# Substitutions in a nanobody against a Chryseobacterium YceI-like protein

The target is a lipid/polyisoprenoid-binding YceI-like domain-containing protein from Chryseobacterium.

Target sequence: MKIDKIKDSLAEKISNDYGTWHTVLNNTQSKNYVCNHWKVEINPRDIEIDIPNGTFSANDGFFSSNVKLGSSSDEKDIFYNKAFTAKGKFEFETKFDNASSLKIGEIDIEIEIDIF

Starting nanobody, numbered sequentially along the chain: QVQLVESGGGLVQAGGSLRLSCAASGRTFSKLVMGWFRQAPGKERDIVAAIGRLGSVTYYADSVKGRFTISRDNAKNTVYLQMNSLKPEDTAVYYCNAQPAGGFFTPEGGSWGQGTQVTVSS

Modelled complex:
């Protein structure tokens, strides 16, 4: 089944869309937390896709960060983690019927996370 | 609920190594953030390390960075702590902890094992 390769590519692109993630983090209203190092994990098997419409949904993504409390530099980091959803649209650069050569082009992602 | 059983503790000389294991029972292991805490006599229980649900995101206390490695095997429902270059100040009871993803990973939450003693002699 070549659908798994498409899901692998989407998981990678969602996790590595650093611009989107920086926007999400910058829009947080919390003044008390500094997010120095963060990562995103998505199990590709949790991604649903609709190839005719070019849409996707990742409903059980996992955001993690080492977070410092407040403005004090002598506080310990705390491991923070939160589930998130990501959904949006994608386009192929190649044919659908060969997932081993199939390349996802541009994607449009919306992240929902109740961070902090 | 999940039940957690630690193993692998013992007595070791400074500079030595130990590997702790935490076996989990229950059907939600792959949905849980896992971690290790430790408590030395007269001290509060402190986080040592934590690992995300898929095993690729980790957290370490500053005192153990570079010496300890946390890992997990979701097929075996087990989390591990490889402890290298052990120091006497690592002497403590080590506890495994499991929590759903949902905020800060702290000692007030989750399910606990019974603990395993690690003693590092000078």
């Amino acid at each position: 089944m070549k659908i798994d390769k498409i899901k692998d590519s989407l998981a990678e692109k969602i996790s590595n869309d650093y611009g989107t993630w920086h926007t999400v983090l910058n829009n947080t209203q919390s003044k008390n937390y500094v997010c120095n190092h963060w990562k995103v994990e998505i199990n590709p098997r949790d991604i649903e896709i609709d190839i005719p419409n070019g849409t996707f949904s990742a409903n059980d993504g996992f955001f993690s960060s080492n977070v410092k409390l407040g403005s004090s530099s002598d506080e310990k980091d705390i491991f923070y983690n939160k589930a998130f959803t990501a959904k949006g649209k994608f386009e192929f650069e190649t044919k659908f019927d060969n997932a081993s050569s199939l390349k996802i082009g541009e994607i449009d992602i919306e992240i929902e996370i109740d961070i902090f | 609920q999940v039940q957690l059983v630690e193993s692998g503790g013992g007595l070791v000389q400074a500079g030595g190594s130990l590997r702790l294991s935490c076996a989990a029972s229950g059907r939600t292991f792959s949905k849980l953030v896992m971690g290790w805490f430790r408590q030395a006599p007269g001290k509060e229980r402190d986080i040592v390390a934590a690992i995300g649900r898929l095993g690729s995101v980790t957290y370490y206390a500053d005192s153990v960075k570079g010496r300890f490695t946390i890992s997990r095997d979701n097929a075996k429902n087990t989390v591990y702590l490889q402890m290298n270059s052990l120091k006497p100040e690592d002497t403590a009871v080590y506890y495994c902890n499991a929590q759903p993803a949902g905020g800060f990973f702290t000692p007030e939450g989750g399910s606990w094992g019974q603990g395993t003693q690690v003693t590092v002699s000078s």

None of these binders has been made or assayed, so every structure and outcome is computed rather than measured.

## Val57 to Arg

Given Val57 to Arg in the binder, the model expects greatly diminished binding. The CDR2 valine lies against the target's Lys39, Glu41, Ser64 and Phe79, whereas the variant has no reliable docked structure. A long, charged side chain probably fits poorly here, particularly beside a lysine. The starting sequence remains the template, the best design so far and the basis of the next.

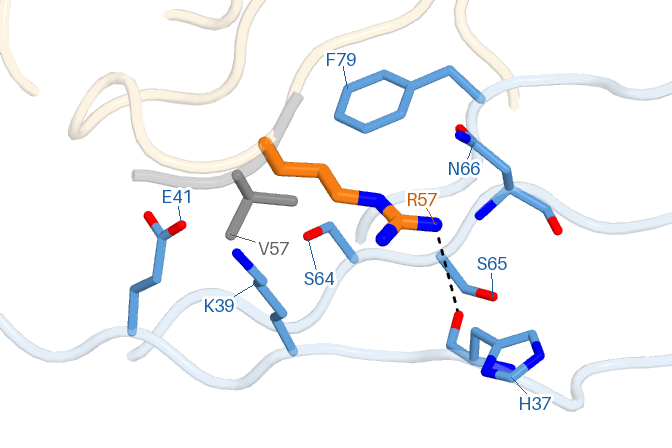
Val57 to Arg near the target's Lys39, Glu41, Ser64 and Phe79, with the old side chain gray, the new one orange and target residues blue. In every panel, a dashed line is a polar contact in that particular model; only those that persist from model to model count as bonds in the text.

## Gly52 to Leu

The predicted change in binding for Gly52 to Leu is an increase. This CDR2 glycine only grazes the target, but leucine packs against its Glu41, Phe79 and Asn81, apparently filling vacant space. The binder's Leu54 also gains a backbone hydrogen bond to target Glu41, although Lys31 loses its salt bridge to target Asp60 and Val33 leaves target Phe62 and Phe79. This design becomes the template.

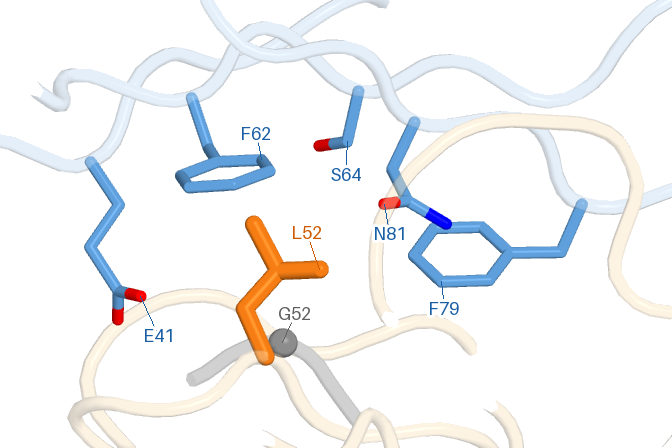
Gly52 to Leu, with the target's Glu41, Phe62, Phe79 and Asn81.

## Ala101 to Leu

Predicted affinity for the Ala101 to Leu variant goes down. Both residues rest on the target's Phe62 from CDR3, so the extra bulk finds no new partner. The contacts do not explain the decline, and the template keeps alanine.

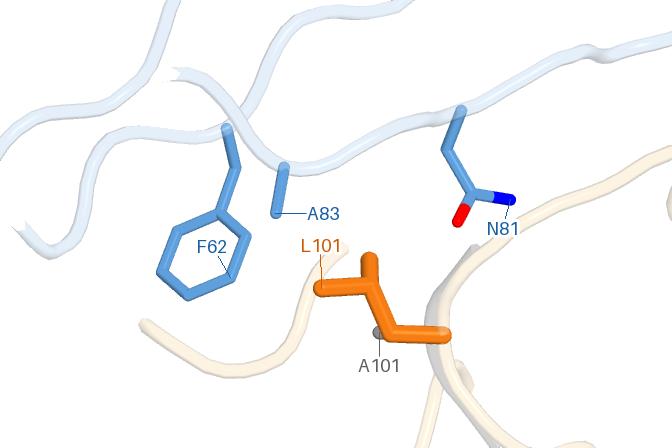
Ala101 to Leu beside the target's Phe62, Asn81 and Ala83.

## Phe105 to Glu

If we introduce Phe105 to Glu, we see much looser predicted binding. The CDR3 phenylalanine packs against target Phe79, and their backbones are hydrogen bonded. Glutamate keeps neither interaction, and the binder's nearby Gly103 loses its bonds to target Asn81. A carboxylate is a poor partner for an aromatic ring and seems to loosen this stretch of the loop. The substitution is dropped.

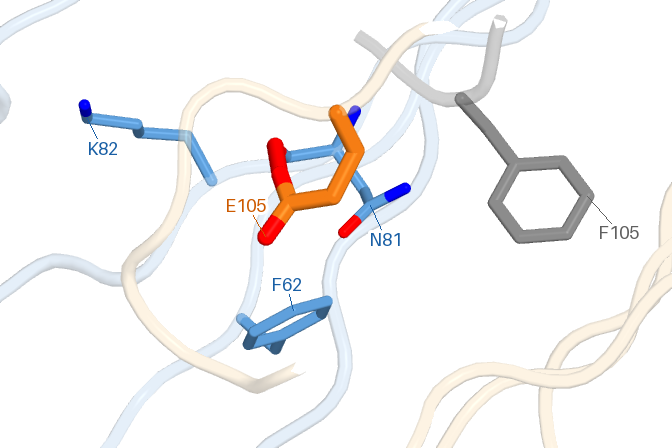
Phe105 to Glu, with the old binder laid onto the new pose and the target's Phe62, Asn81 and Lys82 drawn.

## Leu52 to Gly and Phe104 to Pro

With Leu52 to Gly and Phe104 to Pro, modelled affinity is far lower than the template's. No dependable pose is found. The design gives up the leucine's packing and the CDR3 ring that sits among the target's Tyr33, Val67, Ile78, Tyr80 and Phe116. Because the starting binder docks with Gly52, the proline is the likelier reason the pose is lost. Neither substitution is kept.

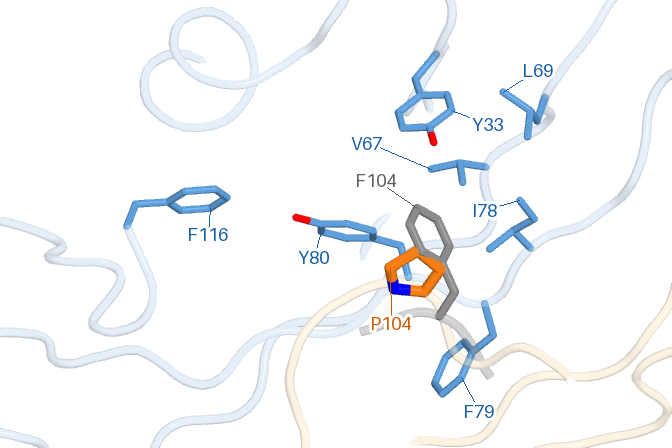
Phe104 to Pro among the target's Tyr33, Val67, Ile78, Tyr80 and Phe116.

## Arg53 to Leu and Leu54 to Pro

Together, Arg53 to Leu and Leu54 to Pro lower predicted affinity. In the template's CDR2, the arginine forms a salt bridge with target Asp60 and leans on Phe62, while the leucine contacts target Glu41 and Asn43. Neither replacement holds a lasting contact, and the binder's Leu52 loses its packing too. The binder's Lys31 takes over the salt bridge, apparently without making up for these losses. The template stands.

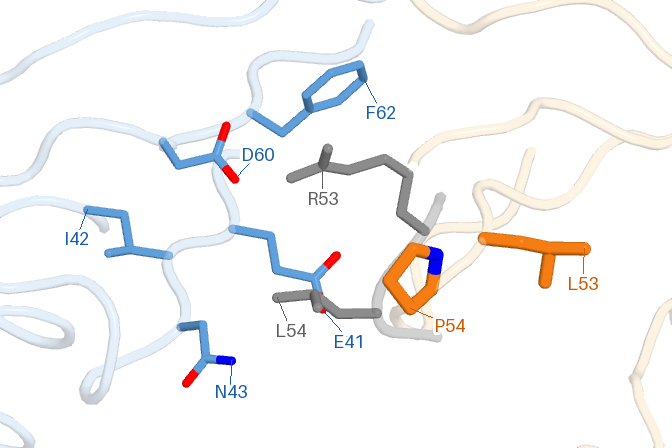
Arg53 to Leu and Leu54 to Pro near the target's Glu41, Asn43, Asp60 and Phe62.

## Leu52 to Arg

Given Leu52 to Arg, the model expects severely diminished binding. Leucine's packing against the target's Glu41, Phe79 and Asn81 gives way to a complex that cannot be placed with confidence. Despite the nearby glutamate, this space seems suited to a moderate hydrophobic group rather than a long, charged one. Leucine stays.

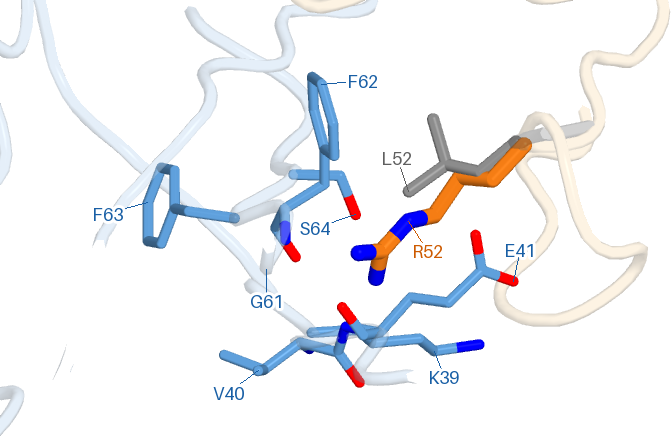
Leu52 to Arg, laid onto the earlier design's pose, near the target's Glu41, Phe62 and Ser64.

## Ser56 to His and Gly102 to Arg

The predicted change in binding for Ser56 to His with Gly102 to Arg is a decrease. Histidine keeps the CDR2 backbone bond to target Glu41 but loses the one made by the serine hydroxyl. In CDR3, arginine lacks the glycine's backbone bond to target Asn81. The binder's Arg53 also shifts its salt bridge from target Asp60 to Asp46. Either substitution could be responsible, and both are discarded.

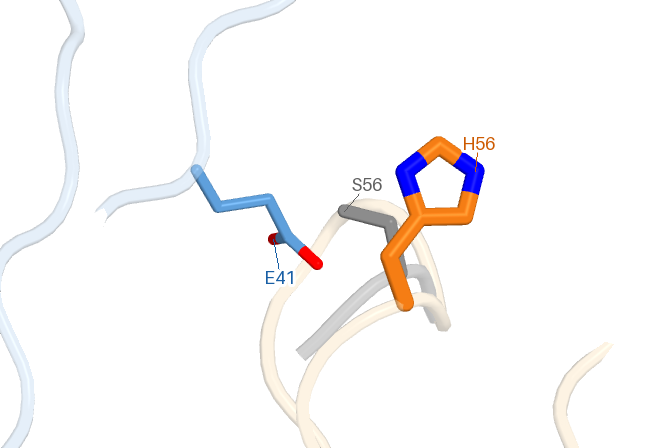
Ser56 to His beside the target's Glu41.

## Val57 to Tyr and Gly103 to Ser

Predicted affinity for the variant with Val57 to Tyr and Gly103 to Ser falls steeply. In the template, the valine contacts target Lys39 and Glu41, and the glycine hydrogen bonds to target Asn81. The variant yields no trustworthy pose. Added bulk could crowd either site, but the effects cannot be separated, and neither substitution is retained.

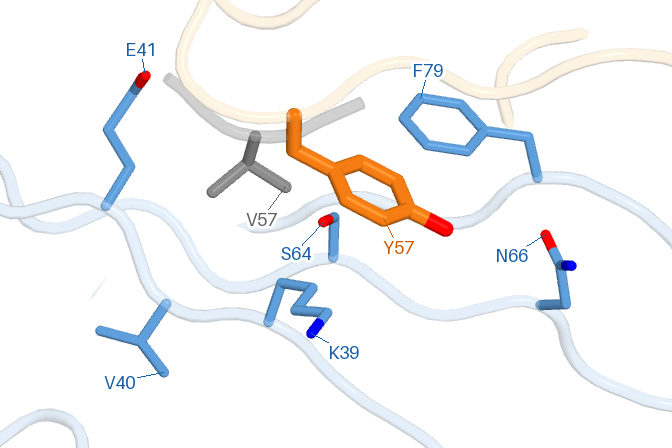
Val57 to Tyr near the target's Lys39, Glu41, Ser64 and Phe79.

## Val57 to Pro

If we introduce Val57 to Pro, we see far looser predicted binding. Again the model finds no reliable pose. Besides packing, the valine makes a backbone hydrogen bond to target Glu41, and proline restricts the backbone and has no amide hydrogen. Taken with arginine and tyrosine, this suggests that both side-chain fit and backbone geometry matter here. Valine stays.

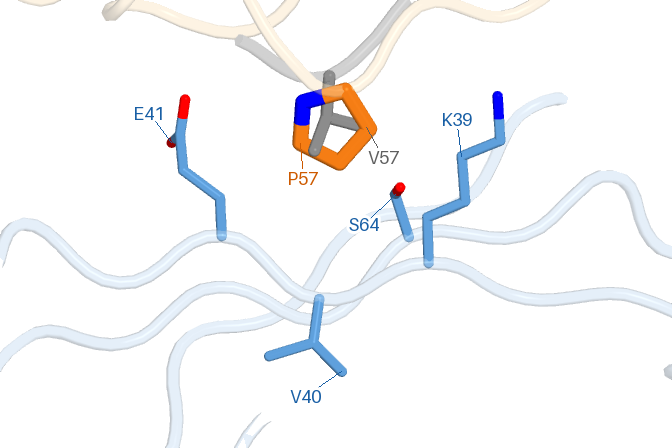
Val57 to Pro beside the target's Lys39, Val40, Glu41 and Ser64.

## Ala101 to Met

With Ala101 to Met, modelled affinity is lower than the template's. Methionine keeps alanine's contact with target Phe62 and extends to Asn81, Lys82 and Ala83, so the contacts alone do not account for the result. As with leucine, a larger, flexible side chain may cost more to accommodate than it returns. The template is unchanged.

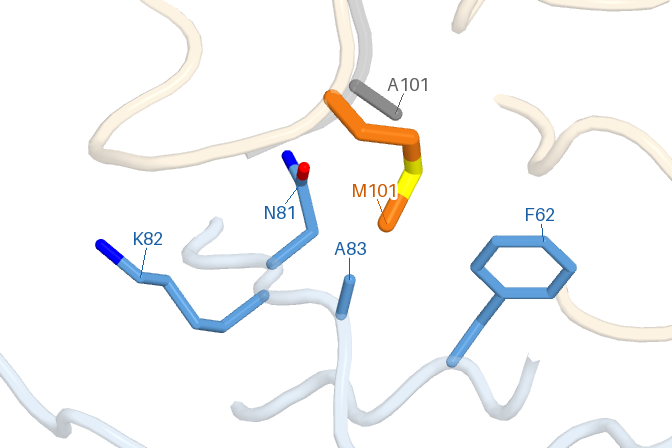
Ala101 to Met, with the target's Phe62, Asn81, Lys82 and Ala83.

## Tyr59 to Trp

Tyr59 to Trp raises this binder's predicted affinity. The CDR2 tyrosine touches the target's Asn66 and Phe79. Tryptophan keeps both, spreads over Trp38, Lys39, Ser64 and Ser65, and hydrogen bonds to Ser64. The binder's Thr58 gains a backbone bond to target Lys39, and its framework Ile47 reaches target Phe79 as Leu52 leaves it. The broad indole, with its hydrogen-bond donor, appears well matched to these partly polar strands. This design becomes the template.

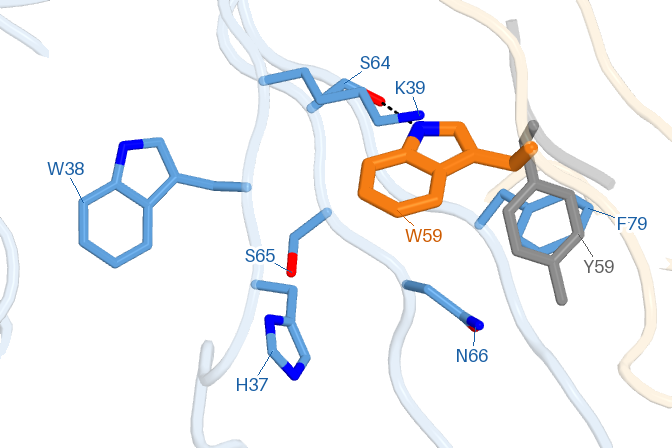
Tyr59 to Trp against the target's Trp38, Lys39, Ser64, Asn66 and Phe79.

## Arg53 to Ile and Ser56 to Ala

Given Arg53 to Ile and Ser56 to Ala, the model expects greatly diminished binding. Both positions keep their backbone bonds to target Glu41, and isoleucine still meets target Phe62. What disappears is the salt bridge to target Asp60 and the hydroxyl bond to Glu41. These acidic residues probably need polar partners, though the share of each substitution is unknown. Both are dropped.

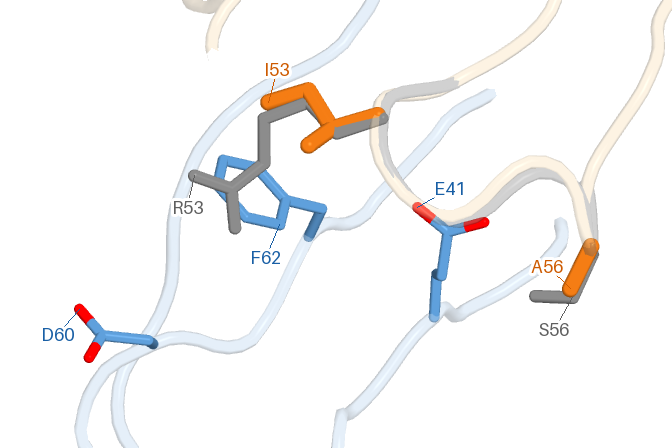
Arg53 to Ile and Ser56 to Ala, with the target's Glu41, Asp60 and Phe62.

## Gly102 to Phe

The predicted change in binding for Gly102 to Phe is a decrease. The ring only brushes target Asn81, and backbone bonds to that residue are lost from both position 102 and the binder's Gly103. Since Arg102 also lacked its bond, glycine may permit a loop shape that large residues disturb. The template keeps glycine.

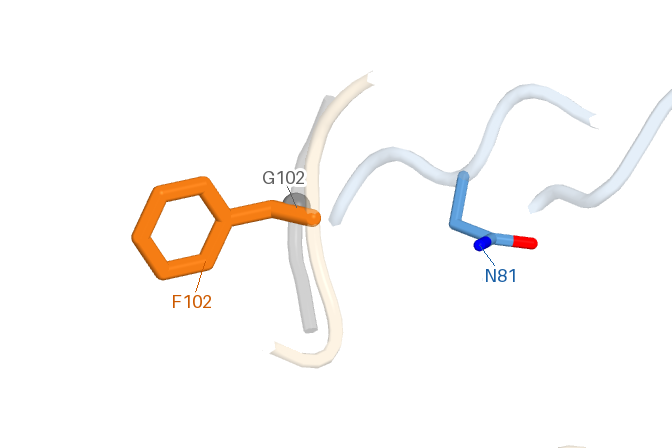
Gly102 to Phe beside the target's Asn81.

## Ala50 to Pro and Ala101 to Pro

Predicted affinity for the variant with Ala50 to Pro and Ala101 to Pro goes up. Each proline keeps the alanine's partner: target Phe79 for position 50 in CDR2, and target Phe62 for position 101. The binder's framework residues Ala61 and Asp62 gain contacts with target Asp77. Compact, rigid rings may steady the bound shape, but neither proline can be credited alone. Both enter the template.

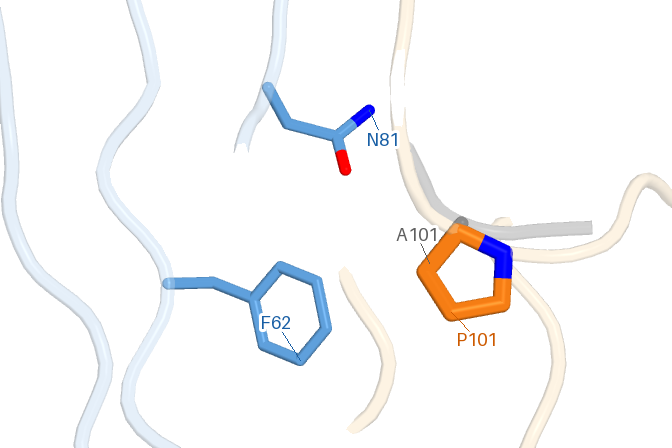
Ala101 to Pro near the target's Phe62 and Asn81.

## Pro50 to Leu and Pro101 to Trp

If we introduce Pro50 to Leu and Pro101 to Trp, we see looser predicted binding. Leucine still meets target Phe79, and tryptophan adds target Ala83 to Phe62. However, the bonds from the binder's Gly102 and Gly103 to target Asn81 rearrange, and its Ala61 leaves target Asp77. This fits the earlier results for bulk at position 101, although Leu50 may contribute. The prolines stay.

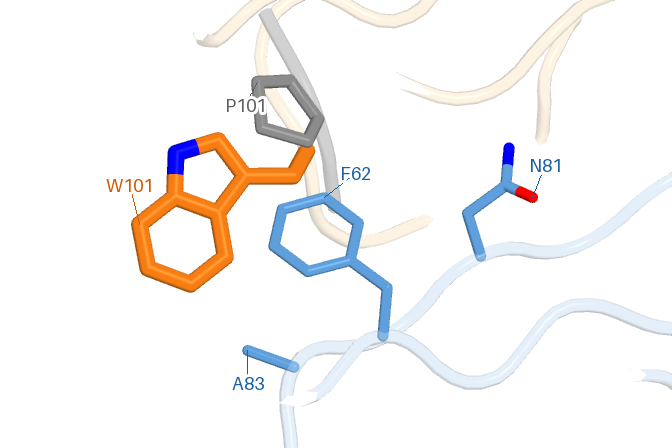
Pro101 to Trp, with the target's Phe62, Asn81 and Ala83.

## Arg53 to Ser and Gly103 to Ala

With Arg53 to Ser and Gly103 to Ala, modelled affinity is far lower than the template's. Serine keeps the backbone bond to target Glu41 but reaches neither Asp60 nor Phe62. Alanine touches target Tyr80 and retains the bond to the Asn81 backbone, yet loses the bond to its side chain. Either loss could matter, and neither substitution is kept.

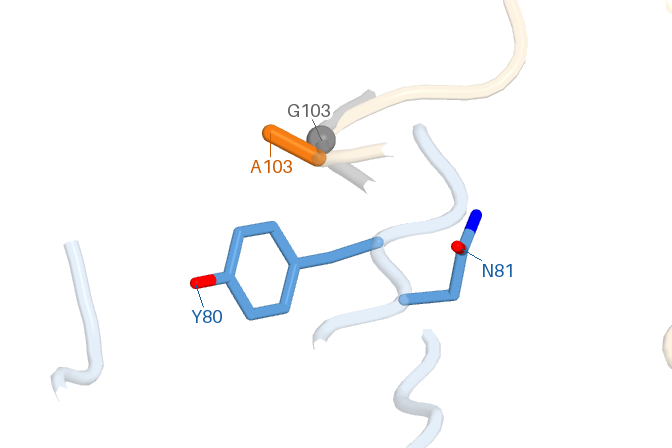
Gly103 to Ala beside the target's Tyr80 and Asn81.

## Leu52 to Gly and Ser56 to Thr

Together, Leu52 to Gly and Ser56 to Thr sharply lower predicted affinity. Threonine preserves serine's hydrogen bonds to target Glu41, whereas glycine gives up leucine's packing on target Glu41, Ser64 and Asn81. The binder's Ile47, Trp59 and Ala61 also lose contacts. Given the earlier gain from leucine alone, its removal is the likelier cause, though threonine is untested by itself. The template stands.

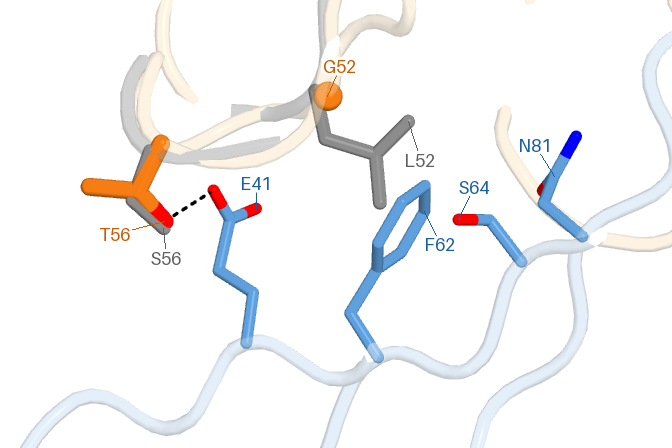
Leu52 to Gly and Ser56 to Thr, with the target's Glu41, Phe62, Ser64 and Asn81.

## What the predictions favor

The best design overall carries Ala50 to Pro, Gly52 to Leu, Tyr59 to Trp and Ala101 to Pro. It has a confidently modelled interface and is predicted to bind far better than the starting nanobody.

Final sequence: QVQLVESGGGLVQAGGSLRLSCAASGRTFSKLVMGWFRQAPGKERDIVAPILRLGSVTWYADSVKGRFTISRDNAKNTVYLQMNSLKPEDTAVYYCNAQPPGGFFTPEGGSWGQGTQVTVSS

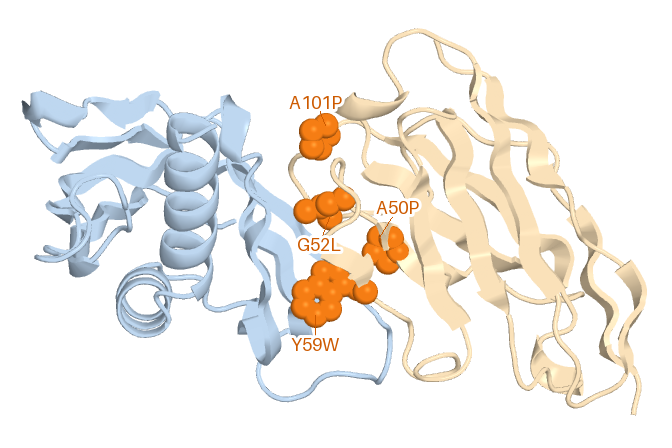
The final complex, with the target pale blue, the binder pale orange and side chains that differ from the start as orange spheres.

In CDR2, the predictions favor a moderate hydrophobic residue, Leu52, to fill the space by target Glu41 and Asn81, and a broad aromatic, Trp59, across the strands bearing target Lys39, Ser64 and Phe79. Between them, the binder's backbone bonds repeatedly to target Glu41, with compact Val57 alongside. Arg53 supplies a positive charge for target Asp60 and Ser56 a hydroxyl for Glu41, although both were changed only in pairs.

In CDR3, they favor glycines at 102 and 103 against target Asn81, and phenylalanines at 104 and 105 for the hydrophobic surface around target Ile78, Phe79 and Tyr80. Small residues suit binder positions 50 and 101, where paired prolines fare best.

The predictions argue against charge at binder positions 52, 57 and 105, proline at 57 and probably 104, bulk at 101 and 102, and added packing that comes at the expense of the hydrogen bonds to target Glu41 and Asn81.